Antibody Fv design against a VOC domain-containing protein

Target, a VOC domain-containing protein: MLKLKRIDNMDIVTRDVGRLVDFYHGILGLDFFLPYAPGQSWAAIDLGNLTLYVLKTELGQPAPRRAATGAQNPPGLDSIAFEVEDLDEAMAALEGKVEWVAAQIGTWRHASGTHYRFRAFYDPDGNKLFVTEPHKVPVA

Starting Fv, with the heavy chain (HC) and light chain (LC) each numbered sequentially: VH: QVQLQESGPELVKPGASVKISCKASGYTSIRNAMSWVKQSNGKSLEWIGIILESYGLANYNQKFKGKATLTVDQASSTAYMQLNSLTSEDSAVYYCVRYTGVPRAPDYWGQGTTLTVSS VL: DIVLTQSPSSIYASLGERVTLTCKASQDIGNRVNWFQQKPGKSPKTLIYRSSNLADGVPSRFSGGGSGQDYSLTISSLEFEDIGIYYCLQYNKNPMTFGGGTRLEIK

However plausible they look, the structures and binding effects described here are all computed, not measured.

Trial 1. Problem: HC Tyr55 hydrogen-bonds to target Asp11 and rests against target Leu55, while LC Tyr91 lies on target Pro35. What follows from combining HC Tyr55Asn and LC Tyr91Gln? Solution: The variant is expected to be a weaker binder, so the starting design remains the parent. No reliable bound structure emerges. The smaller amides may cover these nonpolar surfaces less well than the rings, but the two effects cannot be separated.

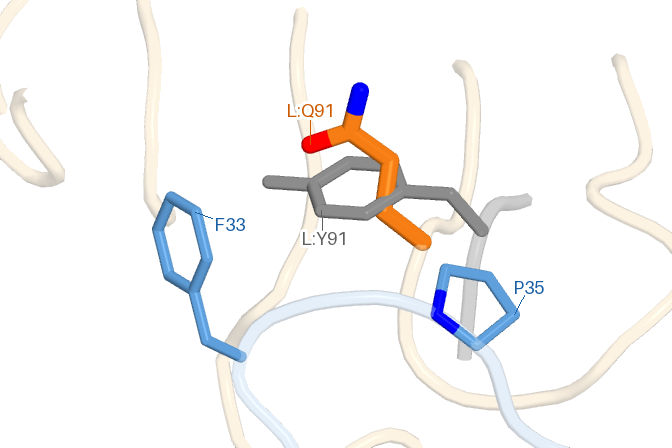
LC Tyr91Gln is shown with the old side chain in gray, the new one in orange, and target Phe33 and Pro35 in blue. Only one of the repeated predictions is pictured each time, with dashes for its possible hydrogen bonds; the text counts only contacts that most of the models share.

Trial 2. Problem: LC Arg32 lies against target Phe32 and hydrogen-bonds to its backbone, and LC Met96 touches target Pro35. How do LC Arg32Glu and Met96Pro fare together? Solution: The predicted loss is large, and the parent stays. The binding arrangement becomes uncertain. Glutamate reverses the charge and cannot donate arginine's hydrogen bond, while proline may distort its loop, so either could be responsible.

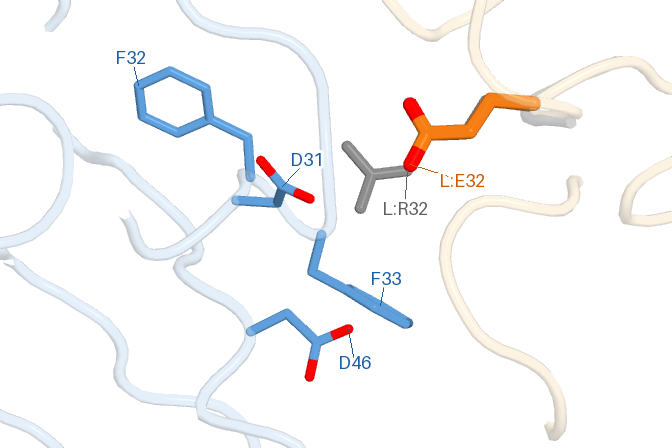
LC Arg32Glu is overlaid on the parent's pose beside target Asp31, Phe32, Phe33 and Asp46.

Trial 3. Problem: What does LC Arg32Gly do on its own, replacing the same arginine that contacts target Phe32? Solution: It comes out behind in the prediction and is dropped. The variant cannot be placed on the target with confidence, but this single mutation suggests that the arginine contributes, perhaps through its hydrogen bond. Glycine may also loosen the loop.

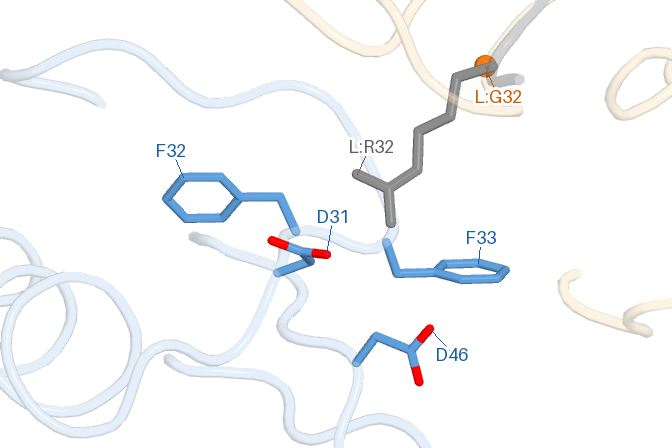
LC Arg32Gly is superimposed on the parent's pose near target Asp31, Phe32, Phe33 and Asp46.

Trial 4. Problem: HC Ala33, in CDR-H1, makes no consistent contact with the target. What is the effect of HC Ala33Leu? Solution: The modelled interface improves, and this variant becomes the parent. The leucine reaches target Trp42, while HC Arg31 stops packing against target Asn9 but keeps its hydrogen bond there. The longer nonpolar side chain probably fills space beside the indole ring that alanine leaves open.

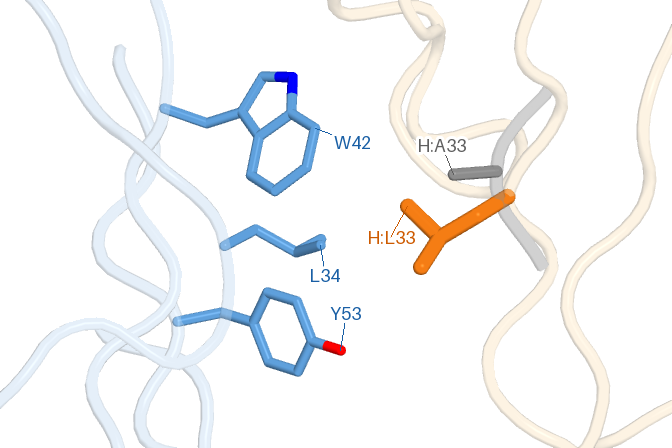
HC Ala33Leu is shown with target Leu34, Trp42 and Tyr53.

Trial 5. Problem: HC Arg31 forms a salt bridge with target Asp11, hydrogen-bonds to target Asn9 and leans on target Tyr53. HC Tyr55 contacts target Asp11 and Leu55. What happens with HC Arg31His and Tyr55Gly? Solution: The pair is predicted to be severely damaging and is not kept. Histidine hydrogen-bonds to target Asp11 and still meets Tyr53, glycine makes no lasting contact, and HC Leu33 gains a contact with target Leu34. Losing the salt bridge, the tyrosine's contacts or both probably outweighs that addition.

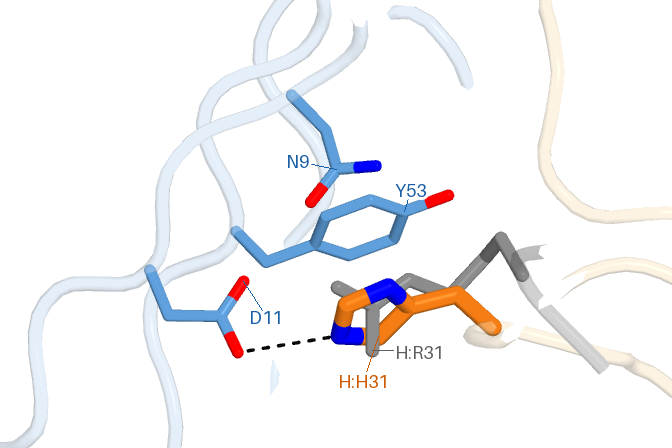
HC Arg31His appears beside target Asn9, Asp11 and Tyr53.

Trial 6. Problem: HC Arg31His and Tyr55Gly again replace the partners of target Asp11, now with HC Thr100Ile and Val102Glu. In the parent, HC Thr100 has no regular contact and HC Val102 rests on target Phe33. How does this set compare? Solution: It falls far behind the parent in the prediction and is discarded. The histidine and glycine behave as in trial 5, the isoleucine finds no partner, and the glutamate only grazes target Phe33. LC Asn94 also loses a contact with target Tyr36. The mutations shared with trial 5 may suffice to explain the loss.

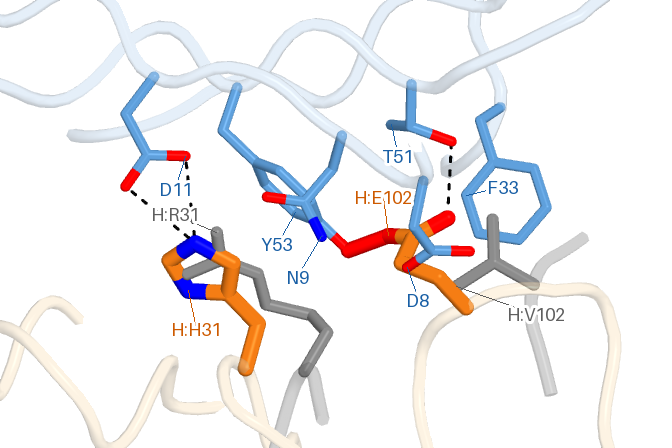
HC Arg31His and Val102Glu are drawn with target Asp8, Asn9, Asp11, Phe33, Thr51 and Tyr53.

Trial 7. Problem: HC Ala58, in CDR-H2, hydrogen-bonds through its backbone to target Ser41. What does HC Ala58His do? Solution: The variant is expected to be a much weaker binder, and the parent is retained. Its contacts are too uncertain to describe. Histidine has the same backbone groups as alanine, so its bulk may be what disturbs the loop or its close approach to the target.

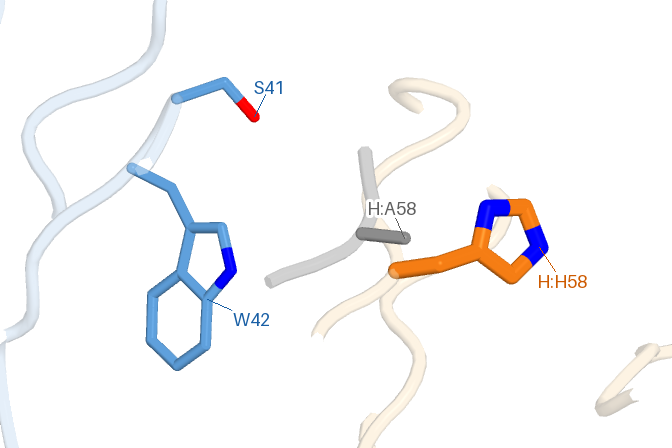
HC Ala58His is shown next to target Ser41 and Trp42.

Trial 8. Problem: HC Leu33 touches target Trp42, HC Tyr55 meets target Asp11 and Leu55, and HC Ala58 bonds to target Ser41. HC Leu57 lies against target Ser41, Trp42 and Leu55, with a backbone hydrogen bond to the tryptophan. What comes of HC Leu33Ile, Tyr55Leu, Leu57Ser and Ala58Gly? Solution: A large predicted loss leaves the parent in place. No dependable pose is found. Reduced nonpolar surface and a more flexible CDR-H2 are plausible causes, though no single mutation can be blamed.

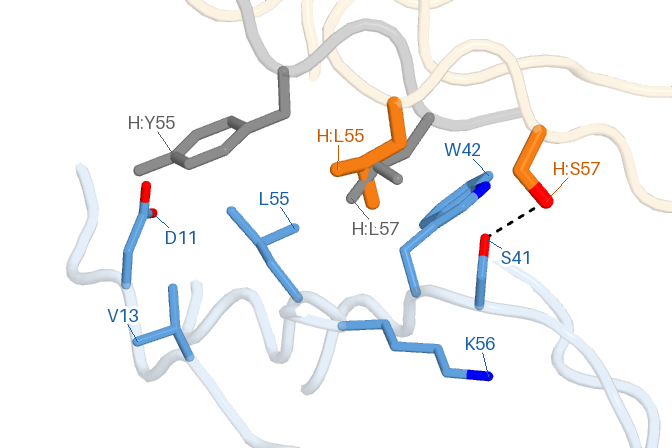
HC Leu57Ser and Tyr55Leu appear with target Asp11, Val13, Ser41, Trp42, Leu55 and Lys56.

Trial 9. Problem: HC Arg31 pairs with target Asp11, HC Leu57 lies against target Ser41, Trp42 and Leu55, HC Tyr99 touches target Leu34, and LC Tyr91 meets target Pro35. How do HC Arg31Asn, Leu57Tyr and Tyr99Arg fare with LC Tyr91Lys? Solution: The modelled interface deteriorates sharply, and none is carried forward. The new contacts cannot be read with confidence. Charged groups may suit the leucine and proline surface poorly, or the added tyrosine may crowd its neighbours.

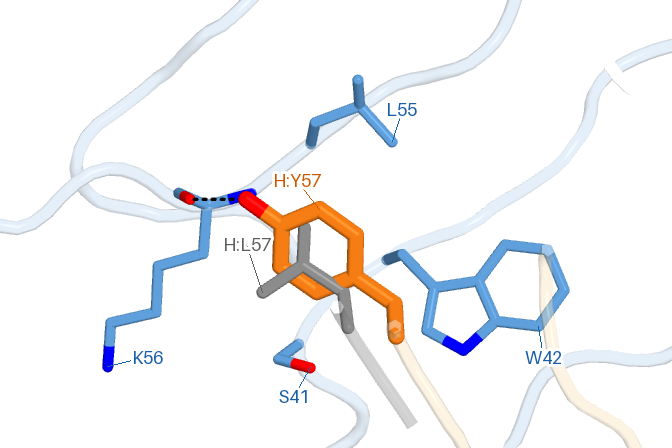
HC Leu57Tyr is drawn beside target Ser41, Trp42, Leu55 and Lys56.

Trial 10. Problem: HC Pro103, in CDR-H3, sits against target Phe33. What is the effect of HC Pro103Leu? Solution: It is predicted to be tolerated, with no clear gain, so the parent keeps proline. Leucine touches the same ring, suggesting that either nonpolar side chain can serve here.

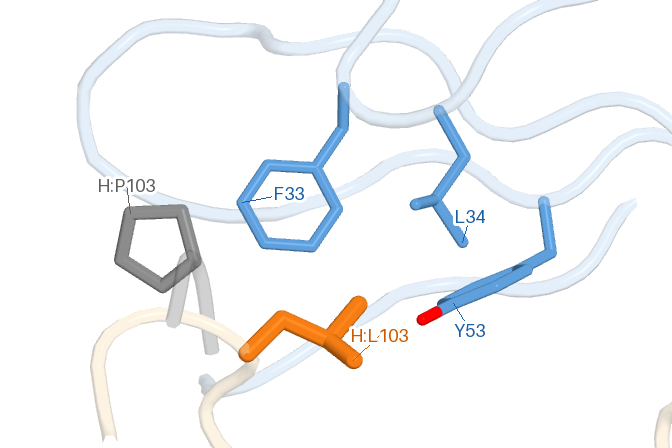
HC Pro103Leu is shown with target Phe33, Leu34 and Tyr53.

Trial 11. Problem: HC Leu52 contacts target Trp42 and Tyr53, and HC Val102 contacts target Phe33. What happens with HC Leu52Tyr and Val102Asn? Solution: The pair brings a predicted gain and gives the new parent. Tyrosine keeps both aromatic contacts, reaches target Leu55 and hydrogen-bonds to target Asp11, while asparagine only brushes target Phe33. HC Tyr55 trades its contacts with target Asp11 for one with Val13, and HC Asn59 loses a hydrogen bond to target Trp42. A ring with a hydroxyl seems well suited to a nonpolar patch bordered by an acid, although this trial does not isolate it.

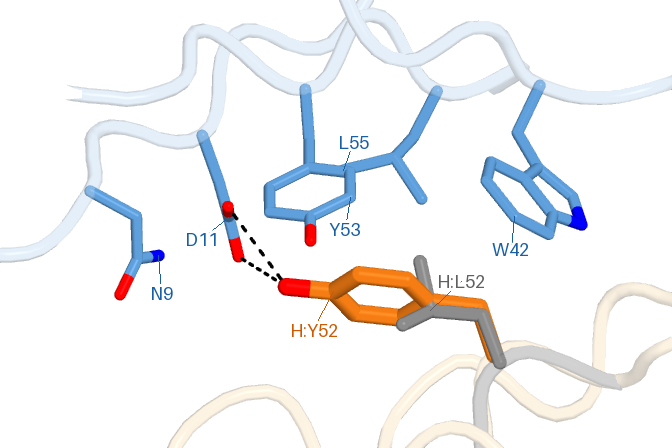
HC Leu52Tyr appears among target Asn9, Asp11, Trp42, Tyr53 and Leu55.

Trial 12. Problem: In this parent, HC Arg31 only skims target Asn9, as LC Asn92 does target Pro35. What follows from HC Arg31Phe and LC Asn92Ser? Solution: Predicted binding is essentially unchanged, and the parent stays. Phenylalanine holds no consistent contact, and serine remains at the fringe of target Pro35. Both positions appear to contribute little in this setting.

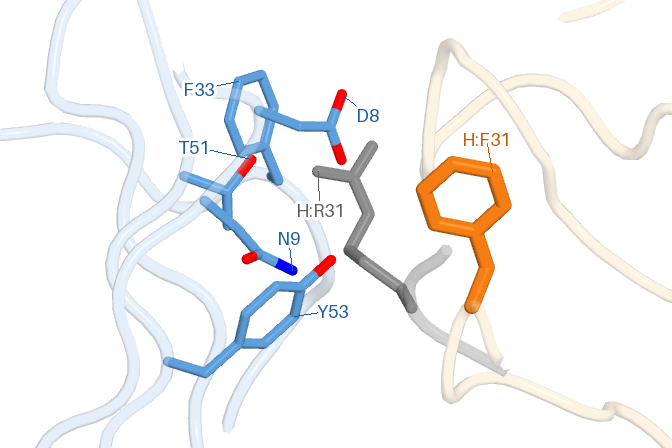
HC Arg31Phe is drawn with target Asp8, Asn9, Phe33, Thr51 and Tyr53.

Trial 13. Problem: HC Arg31 and Asn102 make glancing contact with target Asn9 and Phe33, respectively. How do HC Arg31Asn and Asn102Val fare? Solution: The variant comes out about level in the prediction and is not adopted. The new asparagine just reaches target Tyr53, and the valine brushes target Arg6 and Asp8. That valine can return with little effect points to HC Tyr52 as the likelier source of the gain in trial 11, though the accompanying mutation leaves some doubt.

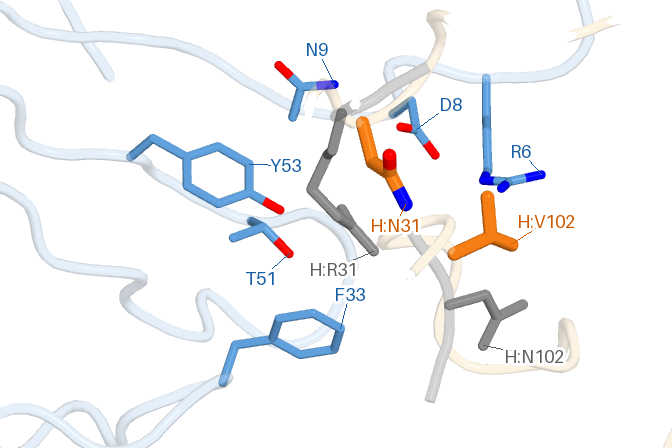
HC Arg31Asn and Asn102Val are shown with target Arg6, Asp8, Asn9, Phe33, Thr51 and Tyr53.

Trial 14. Problem: HC Tyr99 and Ala105 have no stable target contact in this parent, and HC Asn102 grazes target Phe33. LC Asn94 touches target Pro35 and Ala37 and hydrogen-bonds to target Gln40. What comes of HC Tyr99Trp, Asn102Arg and Ala105Ile with LC Asn94Ser? Solution: The set is predicted to be advantageous and is carried forward. Tryptophan reaches target Leu34, isoleucine has no regular partner, and serine retains only target Pro35. The new arginine lies against target Arg6 despite their like charges, while HC Arg104 gains a salt bridge with target Asp8. HC Tyr60 loses a backbone hydrogen bond to target Gln40, and HC Pro103 leaves target Phe33. The new packing and salt bridge may outweigh these losses, but no one mutation can take the credit.

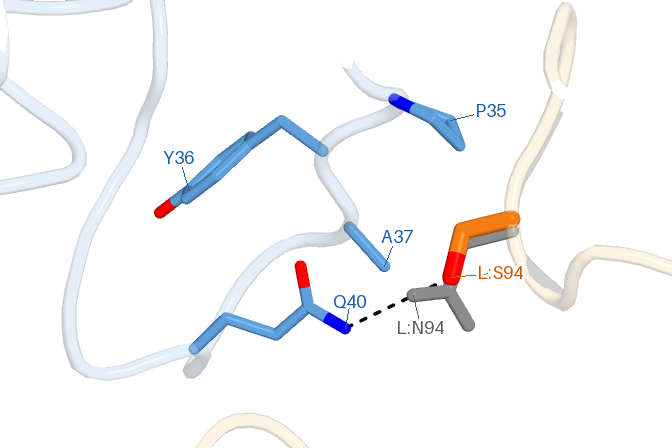
LC Asn94Ser appears beside target Pro35, Tyr36, Ala37 and Gln40.

The design from trial 14 is the best overall and is expected to be a much stronger binder than the start. It carries HC Ala33Leu, Leu52Tyr, Tyr99Trp, Val102Arg and Ala105Ile, together with LC Asn94Ser.

Final Fv: VH: QVQLQESGPELVKPGASVKISCKASGYTSIRNLMSWVKQSNGKSLEWIGIIYESYGLANYNQKFKGKATLTVDQASSTAYMQLNSLTSEDSAVYYCVRWTGRPRIPDYWGQGTTLTVSS VL: DIVLTQSPSSIYASLGERVTLTCKASQDIGNRVNWFQQKPGKSPKTLIYRSSNLADGVPSRFSGGGSGQDYSLTISSLEFEDIGIYYCLQYNKSPMTFGGGTRLEIK

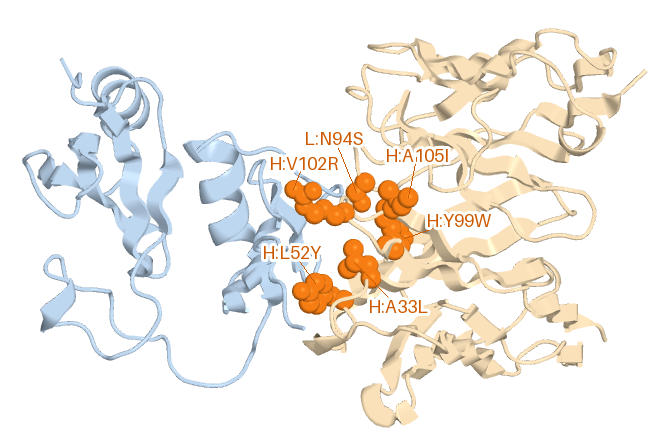
The final complex shows the target in pale blue and the binder in pale orange, with side chains that differ from the start as orange spheres.

For this target, the predictions favor nonpolar coverage of the strand residues Trp42, Tyr53 and Leu55, supplied by HC Leu33, Ile50, Tyr52, Tyr55 and Leu57. Leucine at HC position 33 is the only gain isolated by a single mutation, and tyrosine at HC position 52 adds a hydrogen bond to target Asp11. Nearby, a small HC Ala58 and a polar HC Asn59 hold target Ser41 and Trp42 through hydrogen bonds.

Along the target loop from Asp31 to Pro35, the favored design uses LC Arg32 for a salt bridge to Asp31 and a hydrogen bond to the Phe32 backbone. It sets the aromatic HC Trp99 against target Leu34, and LC Ser94 and Met96 against target Pro35. HC Arg104 and Arg31 pair with target Asp8 and Asp11, respectively, although HC positions 31 and 102 accept other residues in variants with HC Tyr52.

The predictions argue against removing LC Arg32 or placing a bulky histidine at HC position 58. Less directly, because the evidence comes from combined mutations, they also disfavor shrinking HC Tyr55, replacing HC Leu57 with serine or tyrosine, and introducing charges beside target Leu34 and Pro35.